An antibody Fv against an Aquimarina phosphopantetheine-binding protein

A phenylalanine on one of the target's helices is the landmark of this site, with heavy-chain side chains gathered around it. The target is a phosphopantetheine-binding protein, or possibly one domain of it, from an uncultured Aquimarina species. All the structures and binding effects described here come from computer prediction, and none from bench measurement.

Target: QTDLEKALCDIWVSVLGIEQVGITDHFFKIGGNSILAMQLVHKISEQQSINIKVYDLFKFPTIKQLLEYTTKEESVEIPKLSERITPLSFSQQR

Starting Fv: VH: QVQLVQSGAEVKKPGASVKVSCKASGYTFTDSIISWVRQAPGQGLEWMGWIKPSDDYASYNQKLQGRVTMTTDTSTSTAYMELRSLRSDDTAVYYCARADSPFNPEGQYWGQGTLVTVSS VL: DIVMTQSPDSLAVSLGERATINCKSSQSLLDLNMGKNLLTWYQQKPGQPPKLLIYWASKRSSGVPDRFSGSGSGTDFTLTISSLQAEDVAVYYCQSLFDLKFTFGQGTKLEIK

Predicted structure:
Amino acid sequence: QTDLEKALCDIWVSVLGIEQVGITDHFFKIGGNSILAMQLVHKISEQQSINIKVYDLFKFPTIKQLLEYTTKEESVEIPKLSERITPLSFSQQR
Amino acid sequence: QVQLVQSGAEVKKPGASVKVSCKASGYTFTDSIISWVRQAPGQGLEWMGWIKPSDDYASYNQKLQGRVTMTTDTSTSTAYMELRSLRSDDTAVYYCARADSPFNPEGQYWGQGTLVTVSS
Amino acid sequence: DIVMTQSPDSLAVSLGERATINCKSSQSLLDLNMGKNLLTWYQQKPGQPPKLLIYWASKRSSGVPDRFSGSGSGTDFTLTISSLQAEDVAVYYCQSLFDLKFTFGQGTKLEIK
Repeated sequence: QTDLEKALCDIWVSVLGIEQVGITDHFFKIGGNSILAMQLVHKISEQQSINIKVYDLFKFPTIKQLLEYTTKEESVEIPKLSERITPLSFSQQR
Repeated sequence: QVQLVQSGAEVKKPGASVKVSCKASGYTFTDSIISWVRQAPGQGLEWMGWIKPSDDYASYNQKLQGRVTMTTDTSTSTAYMELRSLRSDDTAVYYCARADSPFNPEGQYWGQGTLVTVSS
Repeated sequence: DIVMTQSPDSLAVSLGERATINCKSSQSLLDLNMGKNLLTWYQQKPGQPPKLLIYWASKRSSGVPDRFSGSGSGTDFTLTISSLQAEDVAVYYCQSLFDLKFTFGQGTKLEIK
């Protein structure tokens, strides 16, 4: 269990008011709701500099799933769309 | 093409249970939620609950909690809603509906409805 | 639990005129994380399931005509039909999606005057 996993477990314990949590425990099944989810994502951003939304937590409701999601997002970056778009002029349309 | 096909109409006695099925096709069943909504004759819409097939998390209308259970079978892409201890005021058309998530109702498709009649 | 109250319960509007339906929630529907009001509008015609019109208070669902618009925030929301057409005769429902609960308003019946 990594230092980050331990930190997230502590945040989950704090927000949910429970004794302990495993990295495979489902946030909404162990007492989470939308209000607590907002508190959770705020604390994660504040304490770990990881920016996630409540809907990300809904999709990835365990610490394990959430970390896999954020790690994959960091290792796969796509250039800004505006830098890759070259508009065709109207006269070039066939 | 997304389709939700519900089981047929049912007639029940008070005190019985009913289980309505909703078979989904045309999309990945585990990438969405299924919501259940009922409507008594001449009345408004009443949300019953929704279920997330990927992990079986469900949110229920508190008024109905204790009598309603929602489940899914991902191998057949089918959602189920069971309502127990039926009363005459449970007579309604029961709908299932698919949505992308509980926060984004776009991608919404509705089943045809299932009439459940509860009479003595 | 969130209570959703629509007004009026019914209204009659002449063809081509503006129809306005109000929806009030017992608490704010603003989701601060998303920056969206979790308020949805539905249209239901007799014998049919509901049809999604507007979500996030003001975003028109795909295929919904431009004459339908939604506005409001927090606890007070409005559905507007700018020029009523005959096919708009229906019952309209607002619905909260806040806190993972999908509470409906009681409905507003819209008729041609």

Binder residues carry H: or L: for the heavy or light chain, and target residues have no prefix. Numbering runs sequentially along each chain.

The landmark is Phe58. At the start it is surrounded by H:Ile33, H:Trp50, H:Lys52, H:Pro102 and H:Phe103. To one side, CDR-H2 meets His26, Phe28 and Lys29, while the light chain reaches Phe28, Ser34, Met38, Lys53 and Val54. Each variant is built on the incumbent, the best design so far, and compared with it.

If the binder is given H:Phe103 to Leu and L:Asp99 to Ser, it is predicted to bind far worse. The CDR-H3 phenylalanine lies across Val54, Tyr55 and Phe58, and the CDR-L3 aspartate hydrogen-bonds to the Ser34 backbone. The variant cannot be placed reliably, so its contacts are unknown. Both replacements are smaller and may fall short of their partners, but their effects cannot be separated. The starting design stays.

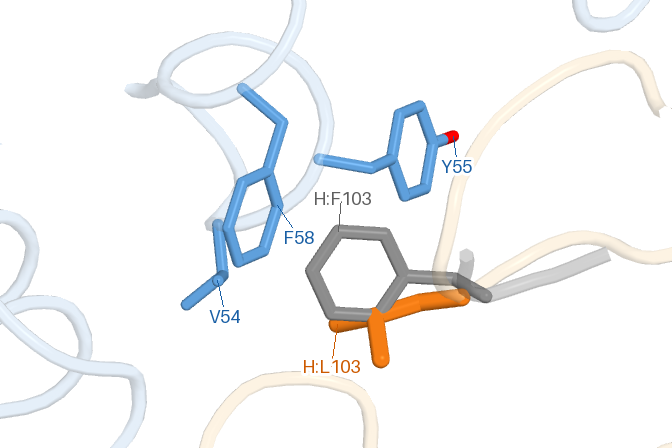
H:Phe103 to Leu beside Val54, Tyr55 and Phe58, with the old side chain gray, the new one orange and target residues blue. In every panel, a dashed line is a polar contact in that particular model; the text follows the consensus of the predictions, so the two can differ.

Owing to H:Tyr57 to Phe and L:Asn33 to Asp, the modelled complex strengthens. In CDR-H2, the ring still rests on His26, Phe28 and Lys29 without its hydroxyl. In CDR-L1, the aspartate keeps the hydrogen bond to the Val54 backbone and the contacts with Lys53 and Val54, but leaves Met38. A carboxylate near Lys53 may be welcome, though no salt bridge appears and neither mutation can take sole credit. Both enter the incumbent.

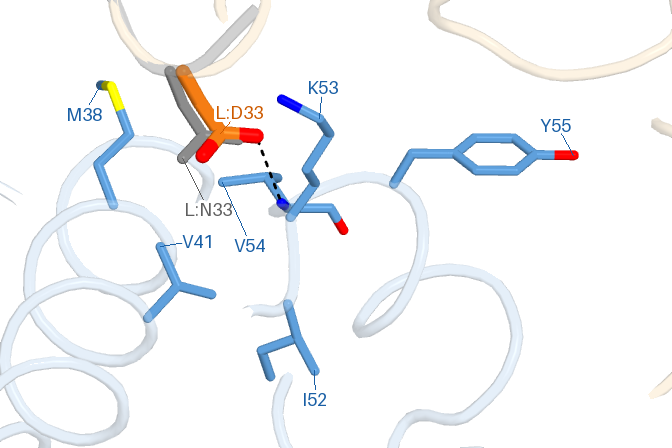
L:Asn33 to Asp near Met38, Lys53 and Val54.

Provided H:Asp55 to Tyr, H:Pro102 to Thr and L:Phe98 to Lys are present, the binder's hold is expected to loosen greatly. H:Asp55 hydrogen-bonds to His26 and makes a backbone hydrogen bond with Lys29, H:Pro102 sits against Phe58, and L:Phe98 has no steady partner at this stage. No dependable structure emerges. A bulky ring may disrupt the polar contacts, or CDR-H3 may miss its rigid proline. All three mutations are dropped.

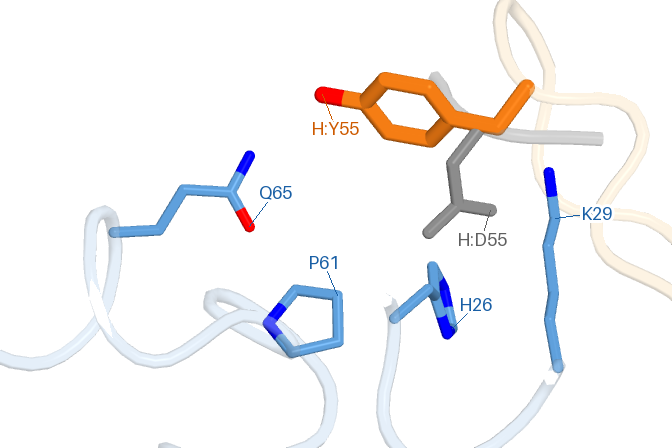
H:Asp55 to Tyr near His26, Lys29 and Pro61.

Probably, H:Lys52 to Phe with H:Phe103 to Met leaves the binder much less tightly bound in the prediction. The lysine both leans on Phe58 and hydrogen-bonds to its backbone, which a phenyl side chain cannot do. Methionine, meanwhile, is a flexible substitute for the flat ring over Val54, Tyr55 and Phe58. With the variant's placement uncertain, either could be responsible, and neither is kept.

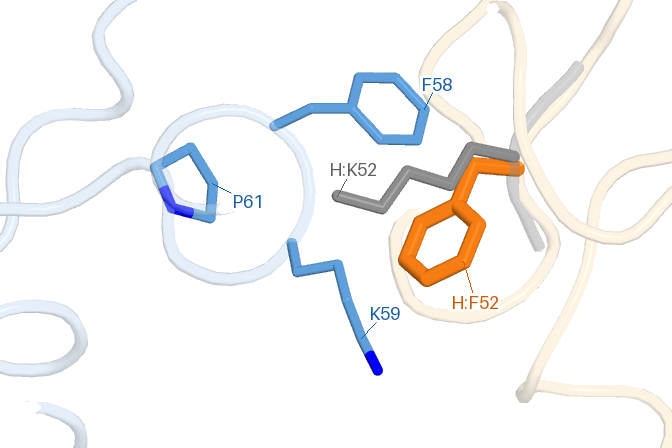
H:Lys52 to Phe near Phe58, Lys59 and Pro61.

Here L:Asp31 to Met raises predicted binding. The CDR-L1 aspartate has no steady contact, whereas methionine reaches Val54. As this is a lone mutation, the inference is fairly direct: a flexible nonpolar side chain covers a hydrophobic surface that a short, charged one leaves unused. L:Met31 joins the incumbent.

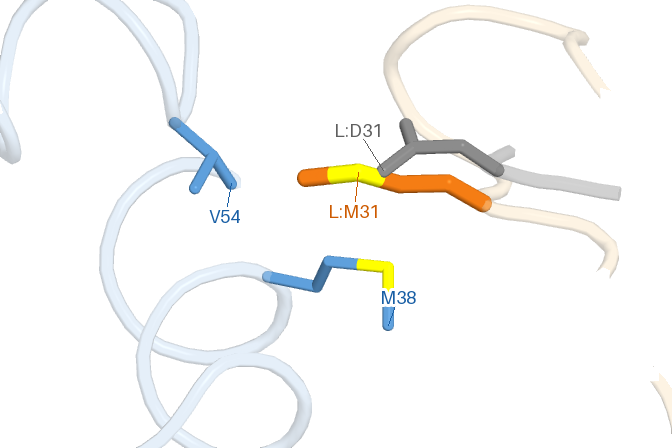
L:Asp31 to Met near Met38 and Val54.

Given H:Ile33 to Tyr, H:Phe103 to Leu and L:Asp33 to Tyr, the binder is predicted to bind far worse. In the incumbent, H:Ile33 of CDR-H1 just grazes Phe58, H:Phe103 covers the patch around it, and L:Asp33 hydrogen-bonds to the Val54 backbone. The variant finds no trustworthy position. Two large rings may crowd the interface while leucine underfills it, but none is tested separately here. The incumbent stands.

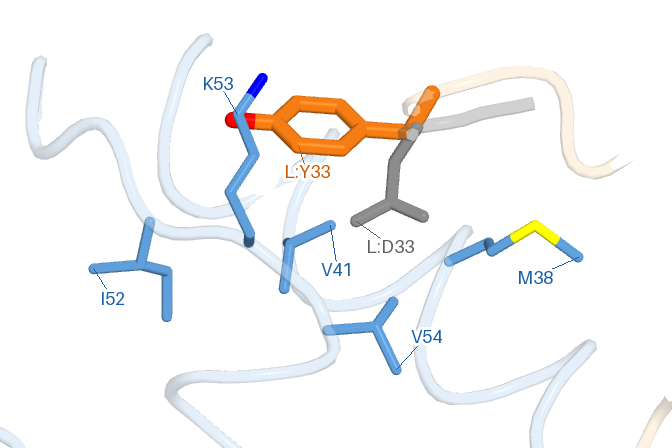
L:Asp33 to Tyr near Met38, Lys53 and Val54.

With H:Lys52 to Glu and H:Asp55 to Gln, the computed complex weakens sharply. These CDR-H2 positions supply the hydrogen bonds to Phe58, His26 and Lys29, and without the original pair the binding mode is unresolved. Glutamate cannot donate to a backbone carbonyl as lysine can, and glutamine is longer than aspartate and uncharged. The loop plausibly depends on this polar arrangement, so the original pair stays.

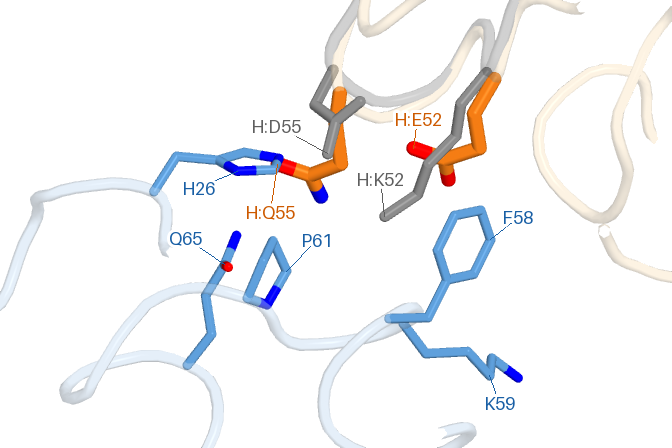
H:Lys52 to Glu and H:Asp55 to Gln near His26, Phe58 and Lys59.

Provided H:Phe57 to Thr is present, the predicted hold loosens. Threonine gains a hydrogen bond to His26 but gives up the ring's packing against His26, Phe28 and Lys29. Elsewhere, L:Phe98 loses a contact it has by now formed with Ile35. The new bond apparently does not repay the lost surface, and phenylalanine is retained.

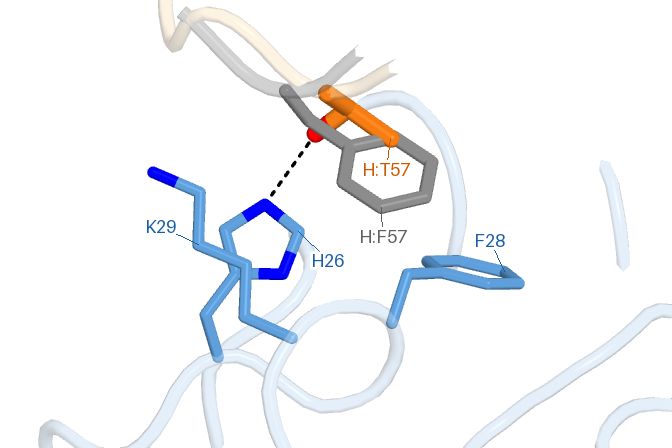
H:Phe57 to Thr beside His26, Phe28 and Lys29.

H:Phe103 to Pro probably leaves the binder far less tightly bound, according to the prediction. Proline still touches Phe58 but reaches neither Val54 nor Tyr55. L:Met34 picks up Tyr55, while L:Phe98 comes off Ile35. This mutation isolates the position and suggests that a ring broad enough to span the patch matters, although proline may also distort the loop. That reading fits the leucine and methionine variants too. H:Phe103 stays.

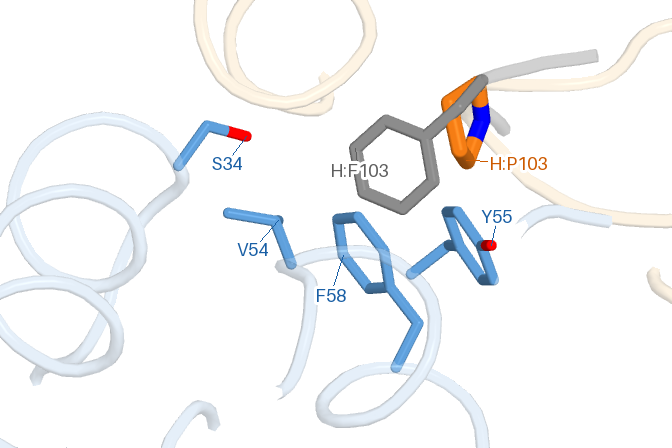
H:Phe103 to Pro beside Val54, Tyr55 and Phe58.

Here H:Asp100 to Glu keeps predicted binding about steady. The CDR-H3 aspartate has no lasting partner, and the longer glutamate only brushes Tyr55. L:Phe98 again loses Ile35, which suggests that this contact alone counts for little. The incumbent is unchanged.

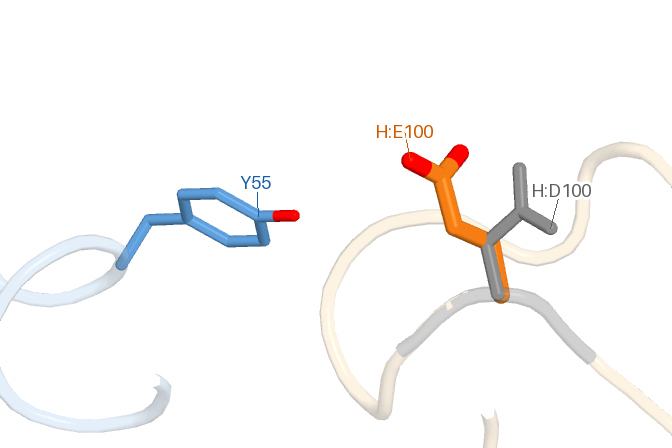
H:Asp100 to Glu near Tyr55.

If the binder is given H:Ser32 to Tyr, L:Leu32 to Ser and L:Asp99 to Asn, it is expected to bind better. H:32 makes no steady contact before or after, and L:32 skims Met38 either way. L:Asn99 keeps the hydrogen bond to the Ser34 backbone and now nestles against Asn33 and Ile35, where aspartate lay against Ser34. A neutral amide may be easier to bury there than a charge. However, the whole binder shifts on the target, so the gain belongs to the set, and all three are carried forward.

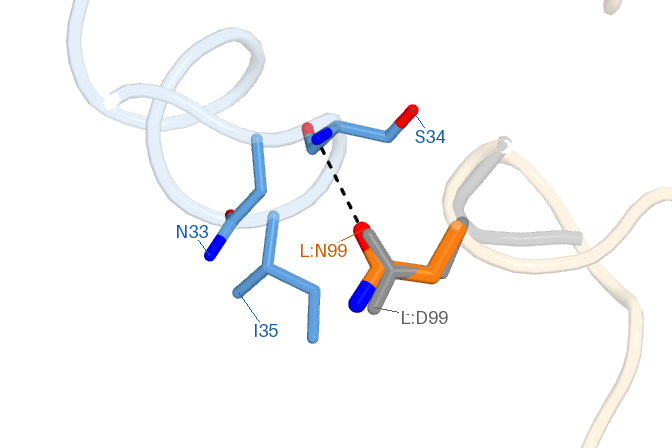
L:Asp99 to Asn beside Asn33, Ser34 and Ile35.

With H:Ser54 to Ala, the modelled complex stays about as strong as before. Although it lies between H:Lys52 and H:Asp55, this position holds no steady target contact with either side chain. Its hydroxyl seems dispensable, but removing it gains nothing, and serine remains.

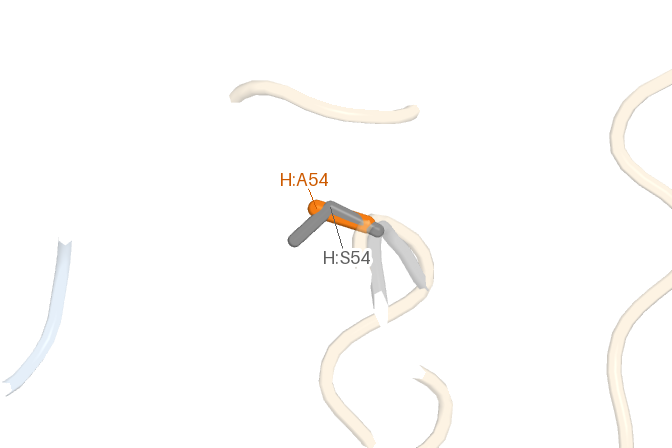
H:Ser54 to Ala, with no target residue close enough to be drawn.

When H:Gln108 to Glu is present, the predicted hold is essentially unchanged. Neither the amide nor the carboxylate engages the target consistently from this end of CDR-H3, so the added charge presumably has little to act on. The mutation is not adopted.

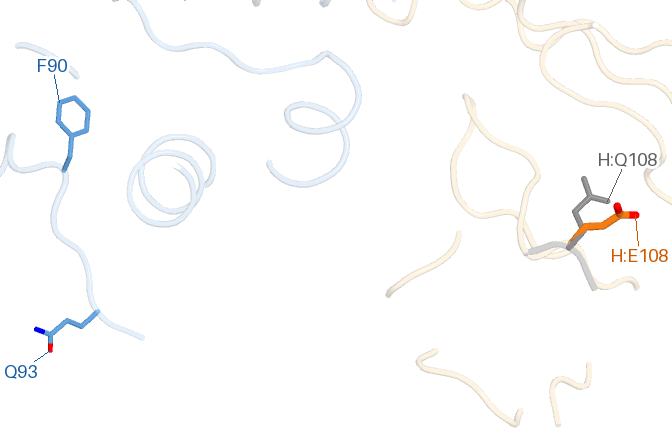
H:Gln108 to Glu, shown with Phe90 and Gln93.

In the model, H:Tyr32 to Phe with H:Phe57 to Gly leaves the binder much less tightly bound. Neither ring at H:32 has a steady contact. Glycine at H:57 abandons His26 and Phe28 and scarcely reaches Lys29. The binder shifts, and L:Asp33 gains a backbone hydrogen bond with Lys53. Given the threonine result, the missing H:57 ring is the likelier cause, though it is not isolated here. Both mutations are discarded.

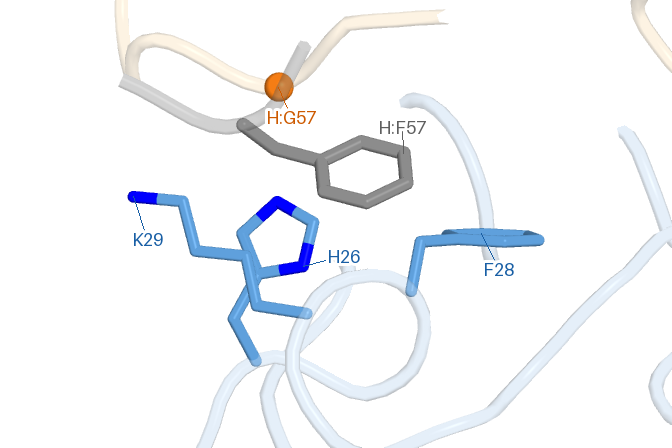
H:Phe57 to Gly beside His26, Phe28 and Lys29.

Here H:Ile33 to Phe lowers predicted binding steeply. Isoleucine sits against Phe58 in the incumbent, and the variant yields no credible placement. Pairing two aromatic rings might look attractive, but the space around Phe58 is probably already full. The earlier variant with tyrosine here is consistent with that, and isoleucine is kept.

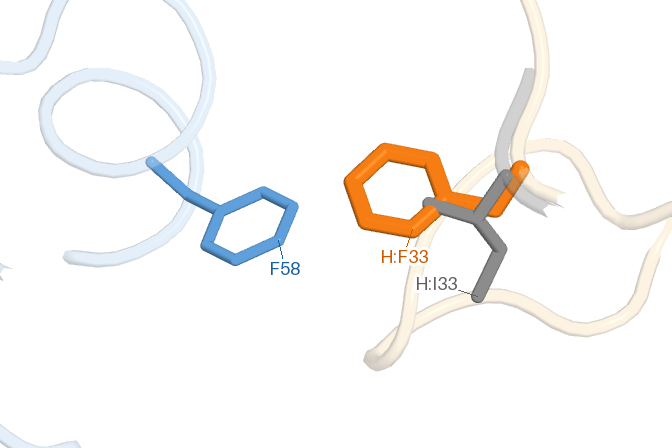
H:Ile33 to Phe beside Phe58.

If the binder is given H:Pro102 to Met, H:Tyr109 to Lys and L:Leu100 to Gly, its predicted binding is far worse. Methionine keeps Phe58 and adds Phe28, while H:109 has no steady contact in either form. Glycine gives up leucine's contacts with Phe28 and Asn33, leaving only a glancing one with Ser34, and the binder shifts. A cavity at L:100 or a looser CDR-H3 could outweigh the added contact, but the causes are entangled. None is kept.

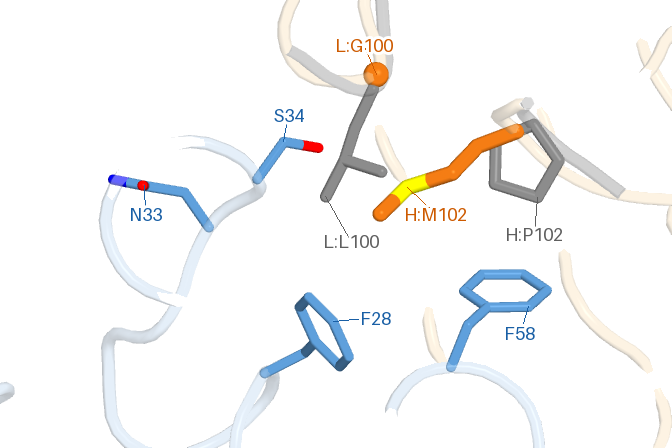
H:Pro102 to Met and L:Leu100 to Gly near Phe28, Asn33, Ser34 and Phe58.

The best design overall therefore carries H:Ser32 to Tyr, H:Tyr57 to Phe, L:Asp31 to Met, L:Leu32 to Ser, L:Asn33 to Asp and L:Asp99 to Asn. It is predicted to bind far better than the start, through a confidently modelled interface.

Final Fv: VH: QVQLVQSGAEVKKPGASVKVSCKASGYTFTDYIISWVRQAPGQGLEWMGWIKPSDDFASYNQKLQGRVTMTTDTSTSTAYMELRSLRSDDTAVYYCARADSPFNPEGQYWGQGTLVTVSS VL: DIVMTQSPDSLAVSLGERATINCKSSQSLLMSDMGKNLLTWYQQKPGQPPKLLIYWASKRSSGVPDRFSGSGSGTDFTLTISSLQAEDVAVYYCQSLFNLKFTFGQGTKLEIK

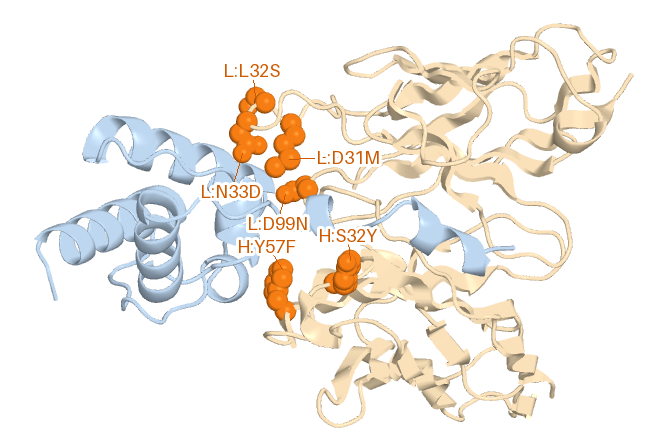
The whole final complex, with the target pale blue, the binder pale orange and side chains that differ from the start as orange spheres.

The predictions favor a close-fitting collar around Phe58: a compact aliphatic residue at H:33, a broad aromatic at H:103 that also covers Val54 and Tyr55, and H:Trp50 and H:Pro102 left in place. They favor a second ring at H:57 over His26, Phe28 and Lys29. Beside it, H:Lys52 and H:Asp55 supply hydrogen bonds, though the evidence for these two, as for H:Pro102, comes only from combined mutations, and H:Trp50 is never varied.

On the light chain, the predictions favor methionine at L:31 against Val54. With less certainty, they favor short hydrogen-bonding side chains for the target's backbone, aspartate at L:33 for Val54 and asparagine at L:99 for Ser34, with leucine at L:100 against Phe28. Conservative swaps at H:54, H:100 and H:108 offer little. The changes to avoid are an aromatic ring at H:33, the loss of the ring at H:57 or H:103, and probably any disturbance of the polar pair in CDR-H2.